# Sequential mutation of a nanobody against a surface-adhesin E family protein from Pandoraea

The target was a surface-adhesin E family protein from Pandoraea, of which the sequence shown may be a single domain. All structures were computed, not measured, and each effect reported below rests on how a structure prediction model scored the interface.

Target sequence: MRKMMGLLLAAITSSTYAAEWIKAYEDNGVTIMVDNLSIQQSADSVTMWQRFQYKGTPSNPKISGKKVSHTVSRAMYRCADRSSATLSRVVYDSYGNVLQSGNWSIPIFSPVVPDTLGEAVLDVLCQR

The starting binder was a nanobody of 112 residues, numbered sequentially along the chain shown.

Starting design: EVQLVESGGGLVQAGGSLRLSCVASGIIFGFDWMAWYRQPPGNERDWVATIIDGQTYLADSVKGRFTVSRDNAKNTLYLQMNSLEPEDTATYYCWDEQNNIWGQGTLVTVSS

The predicted pose of the binder on its target:
Amino acid sequence: MRKMMGLLLAAITSSTYAAEWIKAYEDNGVTIMVDNLSIQQSADSVTMWQRFQYKGTPSNPKISGKKVSHTVSRAMYRCADRSSATLSRVVYDSYGNVLQSGNWSIPIFSPVVPDTLGEAVLDVLCQR
Amino acid sequence: EVQLVESGGGLVQAGGSLRLSCVASGIIFGFDWMAWYRQPPGNERDWVATIIDGQTYLADSVKGRFTVSRDNAKNTLYLQMNSLEPEDTATYYCWDEQNNIWGQGTLVTVSS
């Protein structure tokens, strides 16, 4: 009886998230989270969903007259040249309205900046 | 080492113009989302202008007077400031959203 109740409670509670957001980095004015369940590795690349939450100091930018609250983006990291690109991004206000969105079928890669989430991703997930 | 370096600040008379530059060193190609902020003396840093995915947005206080643009081949973000007013006196900073990094700032002083 107790084991069946525990199993049902575990099954109910385990379905509460579409993503598993883990705080991966915190810097001046932003908290960066990674969806740990979204990480996909290939031979030379890693993709994942990331969330940038802006804290309001300094003031958040406005898009079309509305203050940005956070972004949700899909990032790709290339291991061989230690670069990253944004594949898609959605920018939200604090009410959940979409302020800007984009998908890049030909993404622009740039070298990963030292002491950022990107360096940690490369160091941990690109090792053999 | 990745840095953002602003330049072009200085002393200018009210009604004048300045063009600020923000050069990224250590490489960033294709800046997607960058912004200008300013910090007036004794005040907090405030948003001025954004360029994101080729689209530009300006704070109401500078709309019609300032223009933001970039040159990806030179890794440079620009702020063209026209019809300057004493209230535009501030240290101006550029910001790169992808890396959440700031420049060191360039001082603009507008005298009446």

In the starting model, the framework gripped a target loop running from P58 to S64. Binder residues Y37, R45 and W102 lay against P58, and W47 covered P61 and K62. In CDR2, I52 contacted I63, R89 and Q100, Y57 contacted I63 and S64, and D53 lay against W104. In CDR1, W33 sat over the strand residues V68, T71, R89 and V91, beside a salt bridge from D32 to R89. In CDR3, W95 and E97 met Y54, while N99 joined framework residue V2 against V113.

1. The first variant carried I52→V in CDR2, and the model expected it to be a far weaker binder. In the parent sequence, I52 contacted I63, R89 and Q100. With V52 the model did not settle on a reliable placement, so no replacement contacts could be read. Valine is also hydrophobic but smaller, and it probably filled this site less well. I52 was kept.

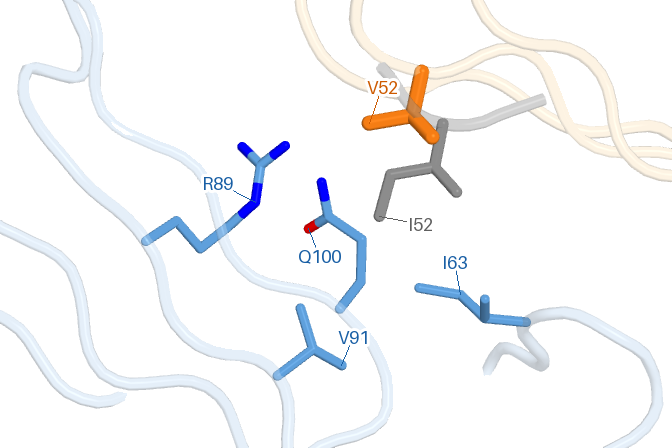
Close-up of I52→V, with the old side chain in gray, the new one in orange and target residues I63, R89, V91 and Q100 in blue. Dashes in these pictures mark polar contacts in a single prediction; the description keeps to bonds found in a majority of the models.

2. W33→F, in CDR1, outperformed the parent sequence in silico and was carried forward. W33 had touched V68, T71, R89 and V91, whereas F33 kept only R89. Contacts appeared elsewhere: T50 hydrogen-bonded to the backbone of K62, E97 to T71, and N100 met F52. The smaller aromatic ring may have let neighboring residues approach more closely.

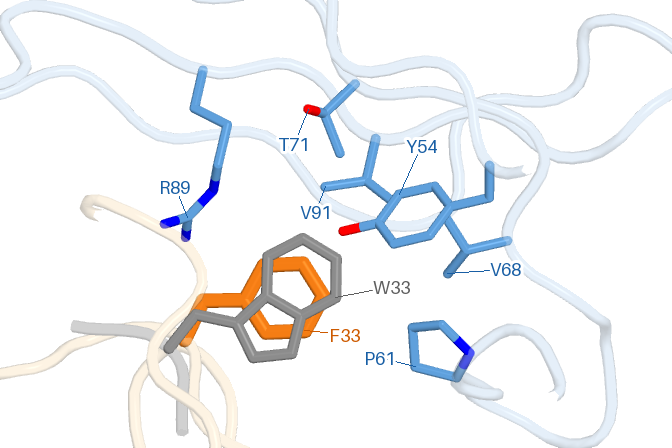
Close-up of W33→F, with target residues Y54, P61, V68, T71, R89 and V91.

3. Y57→D, in CDR2, was made on the parent sequence now carrying F33, and it was predicted to destabilize the complex severely. Y57 had lain against I63 and S64; D57 held no steady contact, and the binder shifted. The D32 salt bridge to R89, the D46 hydrogen bond to S59 and the N100 contact with F52 all disappeared. A short, charged side chain was probably a poor substitute for an aromatic one beside I63.

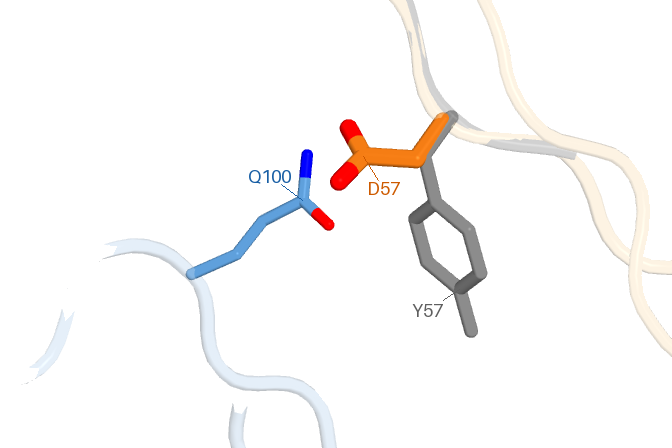
Close-up of Y57→D, with the old binder laid onto the new pose and target residue Q100.

4. With T50→N, also in CDR2, the modelled interface deteriorated greatly. T50 had hydrogen-bonded to the backbone of K62; N50 bonded to Q100 instead, in a shifted pose. E97 gained a salt bridge with R89, but D32 lost its own, and the hydrogen bonds from Y37 and W47 to S59 were gone. Both side chains are polar and uncharged, so polarity alone does not account for the result.

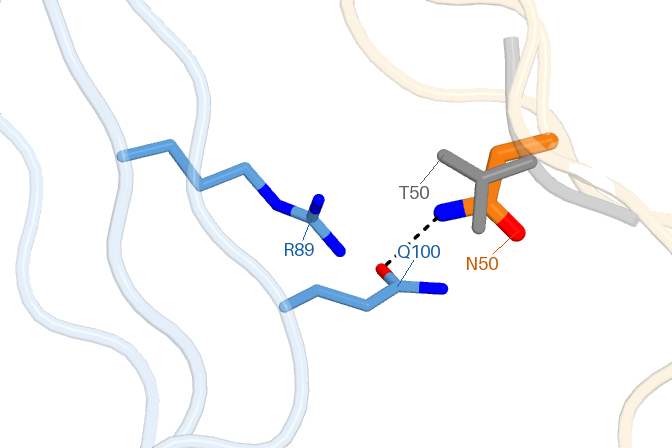
Close-up of T50→N, with the old binder laid onto the new pose and target residues R89 and Q100.

5. D53→I, in CDR2, underperformed the parent sequence in silico by a plain margin. D53 had made only light contact with Q100, while I53 lay against Q100, S101, G102 and W104. F33 also reached T71, and Y57 and E97 hydrogen-bonded to Q100 and Y54. In exchange, T50 lost its bond to K62, and I52 lost I63 and R89. The added hydrophobic contact probably did not repay those losses.

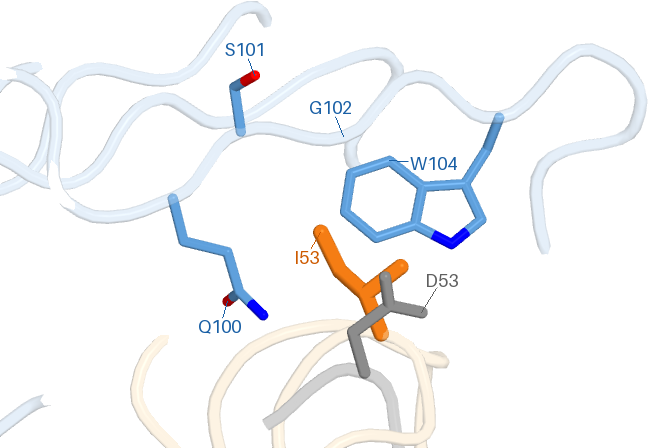
Close-up of D53→I, with target residues Q100, S101, G102 and W104.

6. The variant I52→E returned to CDR2 and was much less likely to bind, by the model. I52 had rested on I63, R89 and Q100. E52 formed a salt bridge with R89 and a hydrogen bond to T86, but in a different pose. Exchanging a hydrophobic side chain for a charged one probably cost the fit near I63, which the new salt bridge did not offset.

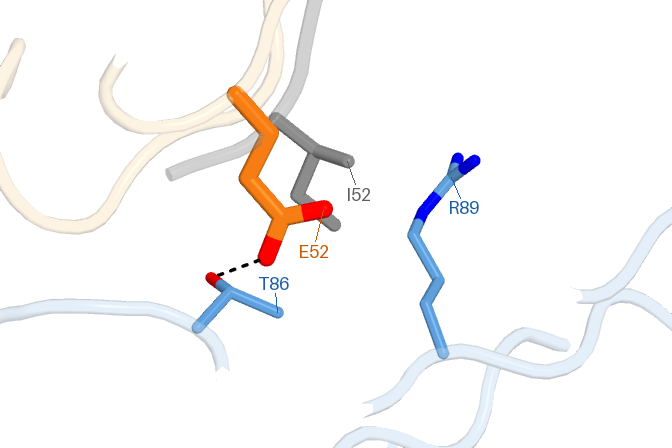
Close-up of I52→E, with the old binder laid onto the new pose and target residues T86 and R89.

7. I101→P, near the end of CDR3, was expected to be a much weaker binder. I101 had contacted V113, and P101 kept no steady contact. N100 also lost F52, although W95 gained P61 and E97 regained a hydrogen bond to Y54. Proline is nonpolar too, so the loss cannot be put down to polarity; the missing contact with V113 may have contributed.

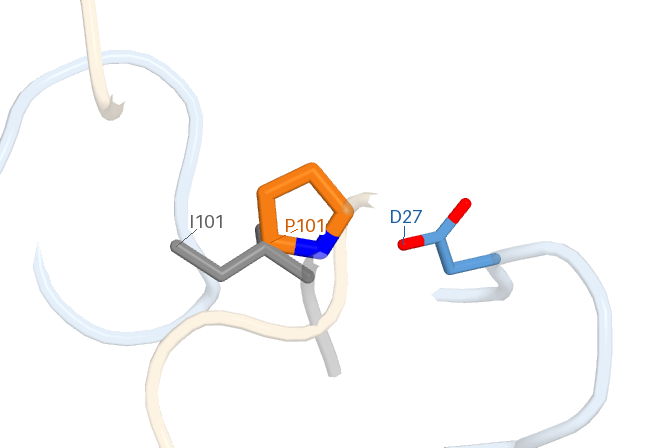
Close-up of I101→P, with the old binder laid onto the new pose and target residue D27.

8. F29→Y, in CDR1, was predicted to destabilize the complex strongly. F29 had only grazed I108, Y29 held nothing steadily, and the binder adopted a different pose. The mutation adds one polar hydroxyl group to the ring, but the contacts do not explain so large an effect.

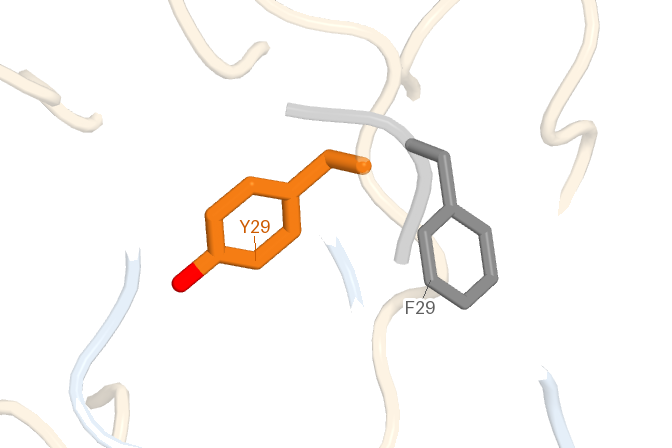
Close-up of F29→Y, with the old binder laid onto the new pose and no target residue near enough to be drawn.

9. I27→M, at the start of CDR1, left the predicted binding essentially unchanged, and the parent sequence was retained. Both side chains only brushed S110. F31 gained contact with W104, while D32 lost its salt bridge with R89. Isoleucine and methionine are both hydrophobic, which is consistent with the small effect.

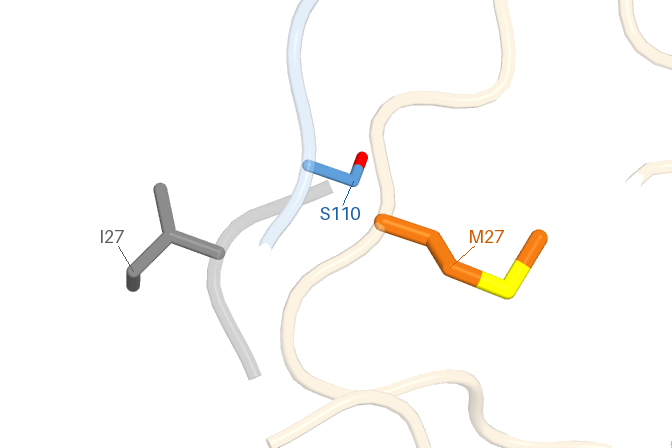
Close-up of I27→M, with the old binder laid onto the new pose and target residue S110.

10. I28→G, the neighboring position in CDR1, also scored level with the parent sequence and was not adopted. I28 had touched S110 lightly; G28 lay close to I108 and S110 with equally little contact, and N100 gained a hydrogen bond to D27. The I28 side chain apparently contributed little here.

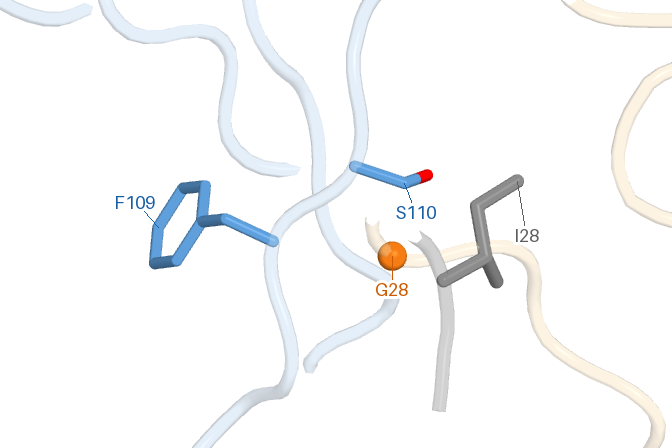
Close-up of I28→G, with target residues F109 and S110.

11. F33→N, in CDR1, made the modelled interface far worse. F33 had lain against R89, whereas N33 only skimmed T86 in a different pose. Asparagine is polar and lacks the aromatic ring, so the loss of hydrophobic character at this position was a likely cause.

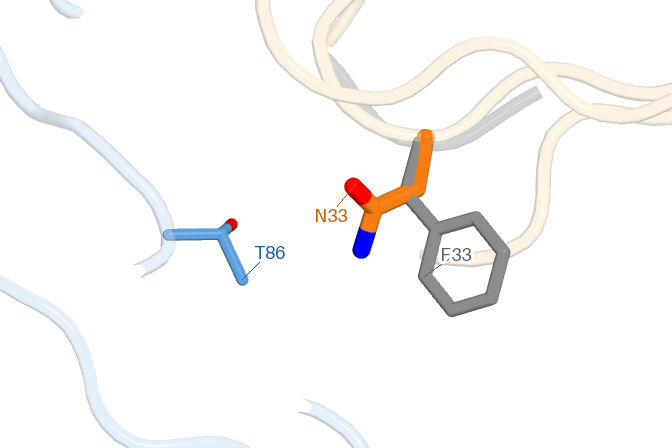
Close-up of F33→N, with the old binder laid onto the new pose and target residue T86.

12. D32→Q, in CDR1, neither improved nor weakened the predicted complex appreciably, so D32 stayed. The mutation removed the negative charge that had paired with R89, leaving Q32 in slight contact with it. D53 then formed a salt bridge with R89 and a hydrogen bond to Q100. N100 exchanged F52 for a hydrogen bond to D27. The new charge pair from D53 may have compensated for the lost one.

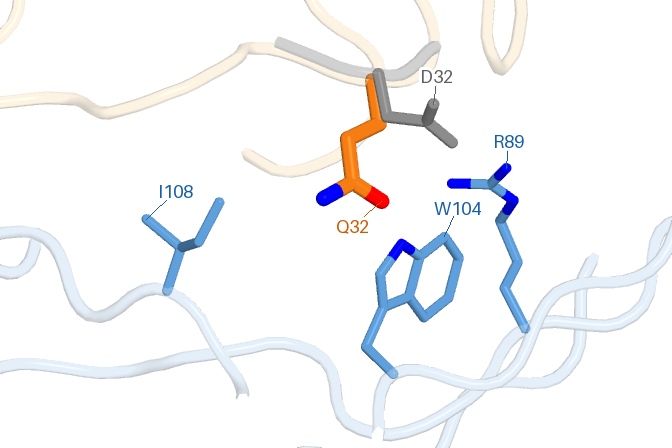
Close-up of D32→Q, with target residues R89, W104 and I108.

13. N99→H, in CDR3, gave a variant about as likely to bind as its parent, by the model, and it was set aside. N99 had contacted V113; H99 kept that contact and added a hydrogen bond to S110. N100 also gained a bond to D27. These additions brought no clear predicted benefit, and the contacts do not show why.

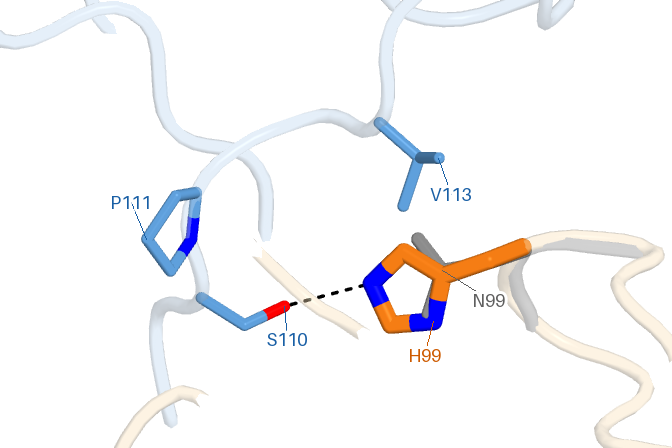
Close-up of N99→H, with target residues S110, P111 and V113.

14. F33→L, in CDR1, was expected to be a stronger binder than the parent sequence, and it was carried forward. F33 had contacted R89, while L33 touched I63 and R89 only lightly. The gains were at F31, whose backbone hydrogen-bonded to R89 and whose side chain met W104 and I108. The smaller, still hydrophobic L33 may have favored this arrangement of F31.

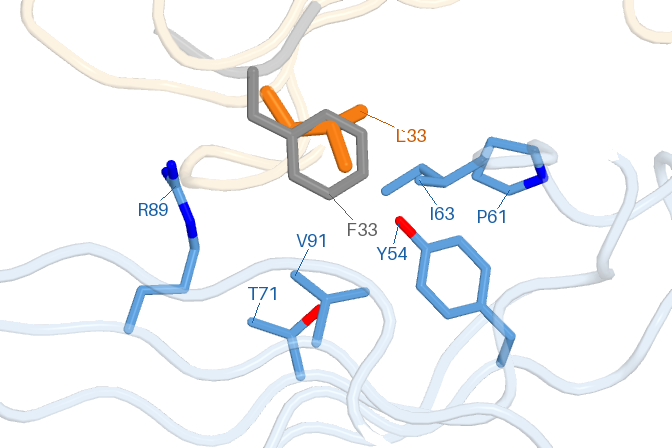
Close-up of F33→L, with target residues Y54, P61, I63, T71, R89 and V91.

15. F31→L, in CDR1, was tested on the parent sequence now carrying L33, and the predicted binding barely moved. L31 kept the backbone hydrogen bond to R89 and the contact with W104 but lost I108. Leucine is hydrophobic as well, which probably preserved most of the contribution. F31 was retained.

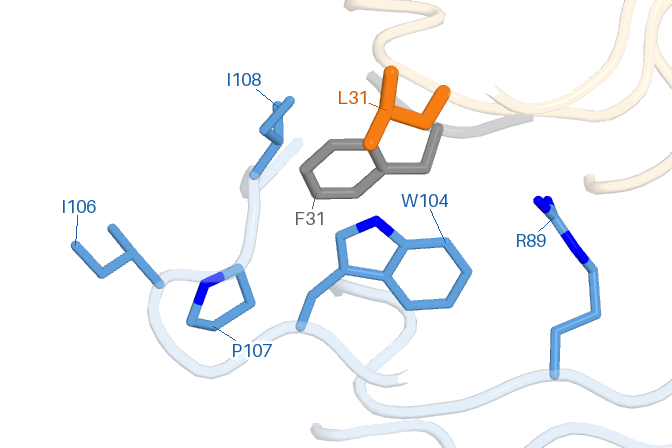
Close-up of F31→L, with target residues R89, W104, I106, P107 and I108.

16. I27→L, in CDR1, again produced no appreciable change in the model, and I27 remained. I27 had lightly touched S110, P111 and V113; L27 made firmer contact with V113, and V2 gained P114. The two side chains are alike in size and hydrophobicity, which fits the result.

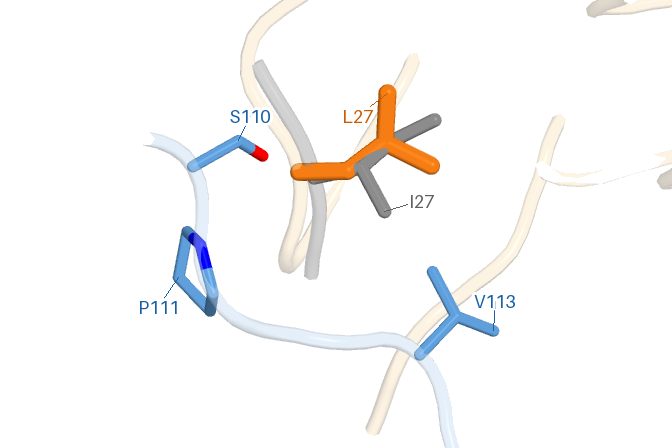
Close-up of I27→L, with target residues S110, P111 and V113.

17. L33→Y, in CDR1, was predicted to destabilize the complex markedly. L33 had sat lightly near I63 and R89. Y33 hydrogen-bonded to T86 and lay against T86 and R89, yet the pose was different. The larger, partly polar side chain probably did not suit the parent arrangement, despite its additional contacts.

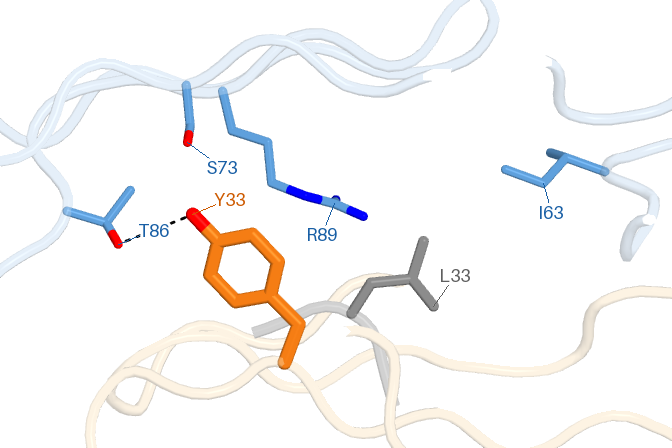
Close-up of L33→Y, with target residues I63, S73, T86 and R89.

The best design was therefore the variant from the fourteenth paragraph, which differed from the starting sequence only at position 33, where tryptophan had become leucine by way of phenylalanine. It was predicted to bind far better than the starting design.

Final design: EVQLVESGGGLVQAGGSLRLSCVASGIIFGFDLMAWYRQPPGNERDWVATIIDGQTYLADSVKGRFTVSRDNAKNTLYLQMNSLEPEDTATYYCWDEQNNIWGQGTLVTVSS

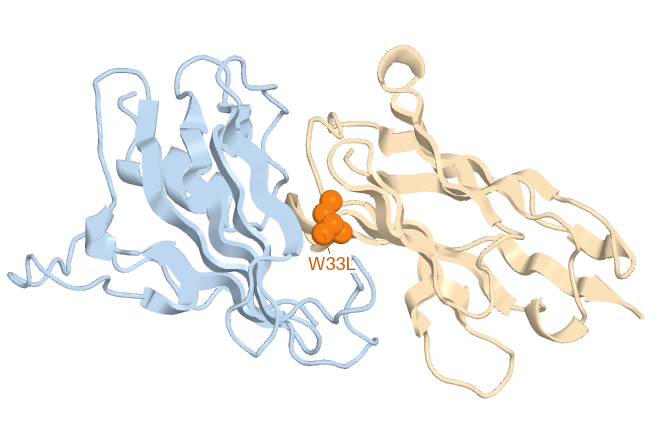
The whole final complex, with the target in pale blue, the binder in pale orange and the side chain that differs from the start as orange spheres.

Taken together, the predictions favored a binder that kept hydrophobic side chains near I63 and R89. Position 52 needed isoleucine, since both valine and glutamate failed there, and tyrosine at 57 was far preferable to aspartate. Position 33 favored a hydrophobic side chain of moderate size: leucine ranked above phenylalanine, and phenylalanine above tryptophan, while asparagine and tyrosine scored poorly. Threonine at 50, aspartate at 53, isoleucine at 101 and phenylalanine at 29 were each better than the one alternative tried, although the reason at 29 remained unclear.

Other positions were tolerant. Isoleucine, methionine and leucine were equivalent at 27, as were isoleucine and glycine at 28, phenylalanine and leucine at 31, aspartate and glutamine at 32, and asparagine and histidine at 99. In the final model, Y37, R45, W47 and W102 held the P58 to K62 loop, and W95 and E97 met F52 and Y54; none of these was mutated, so their importance is inferred from contacts alone. The predictions advised against placing charge at 52 or 57, and against judging a mutation by its new contacts alone, because several variants gained contacts while the predicted complex weakened.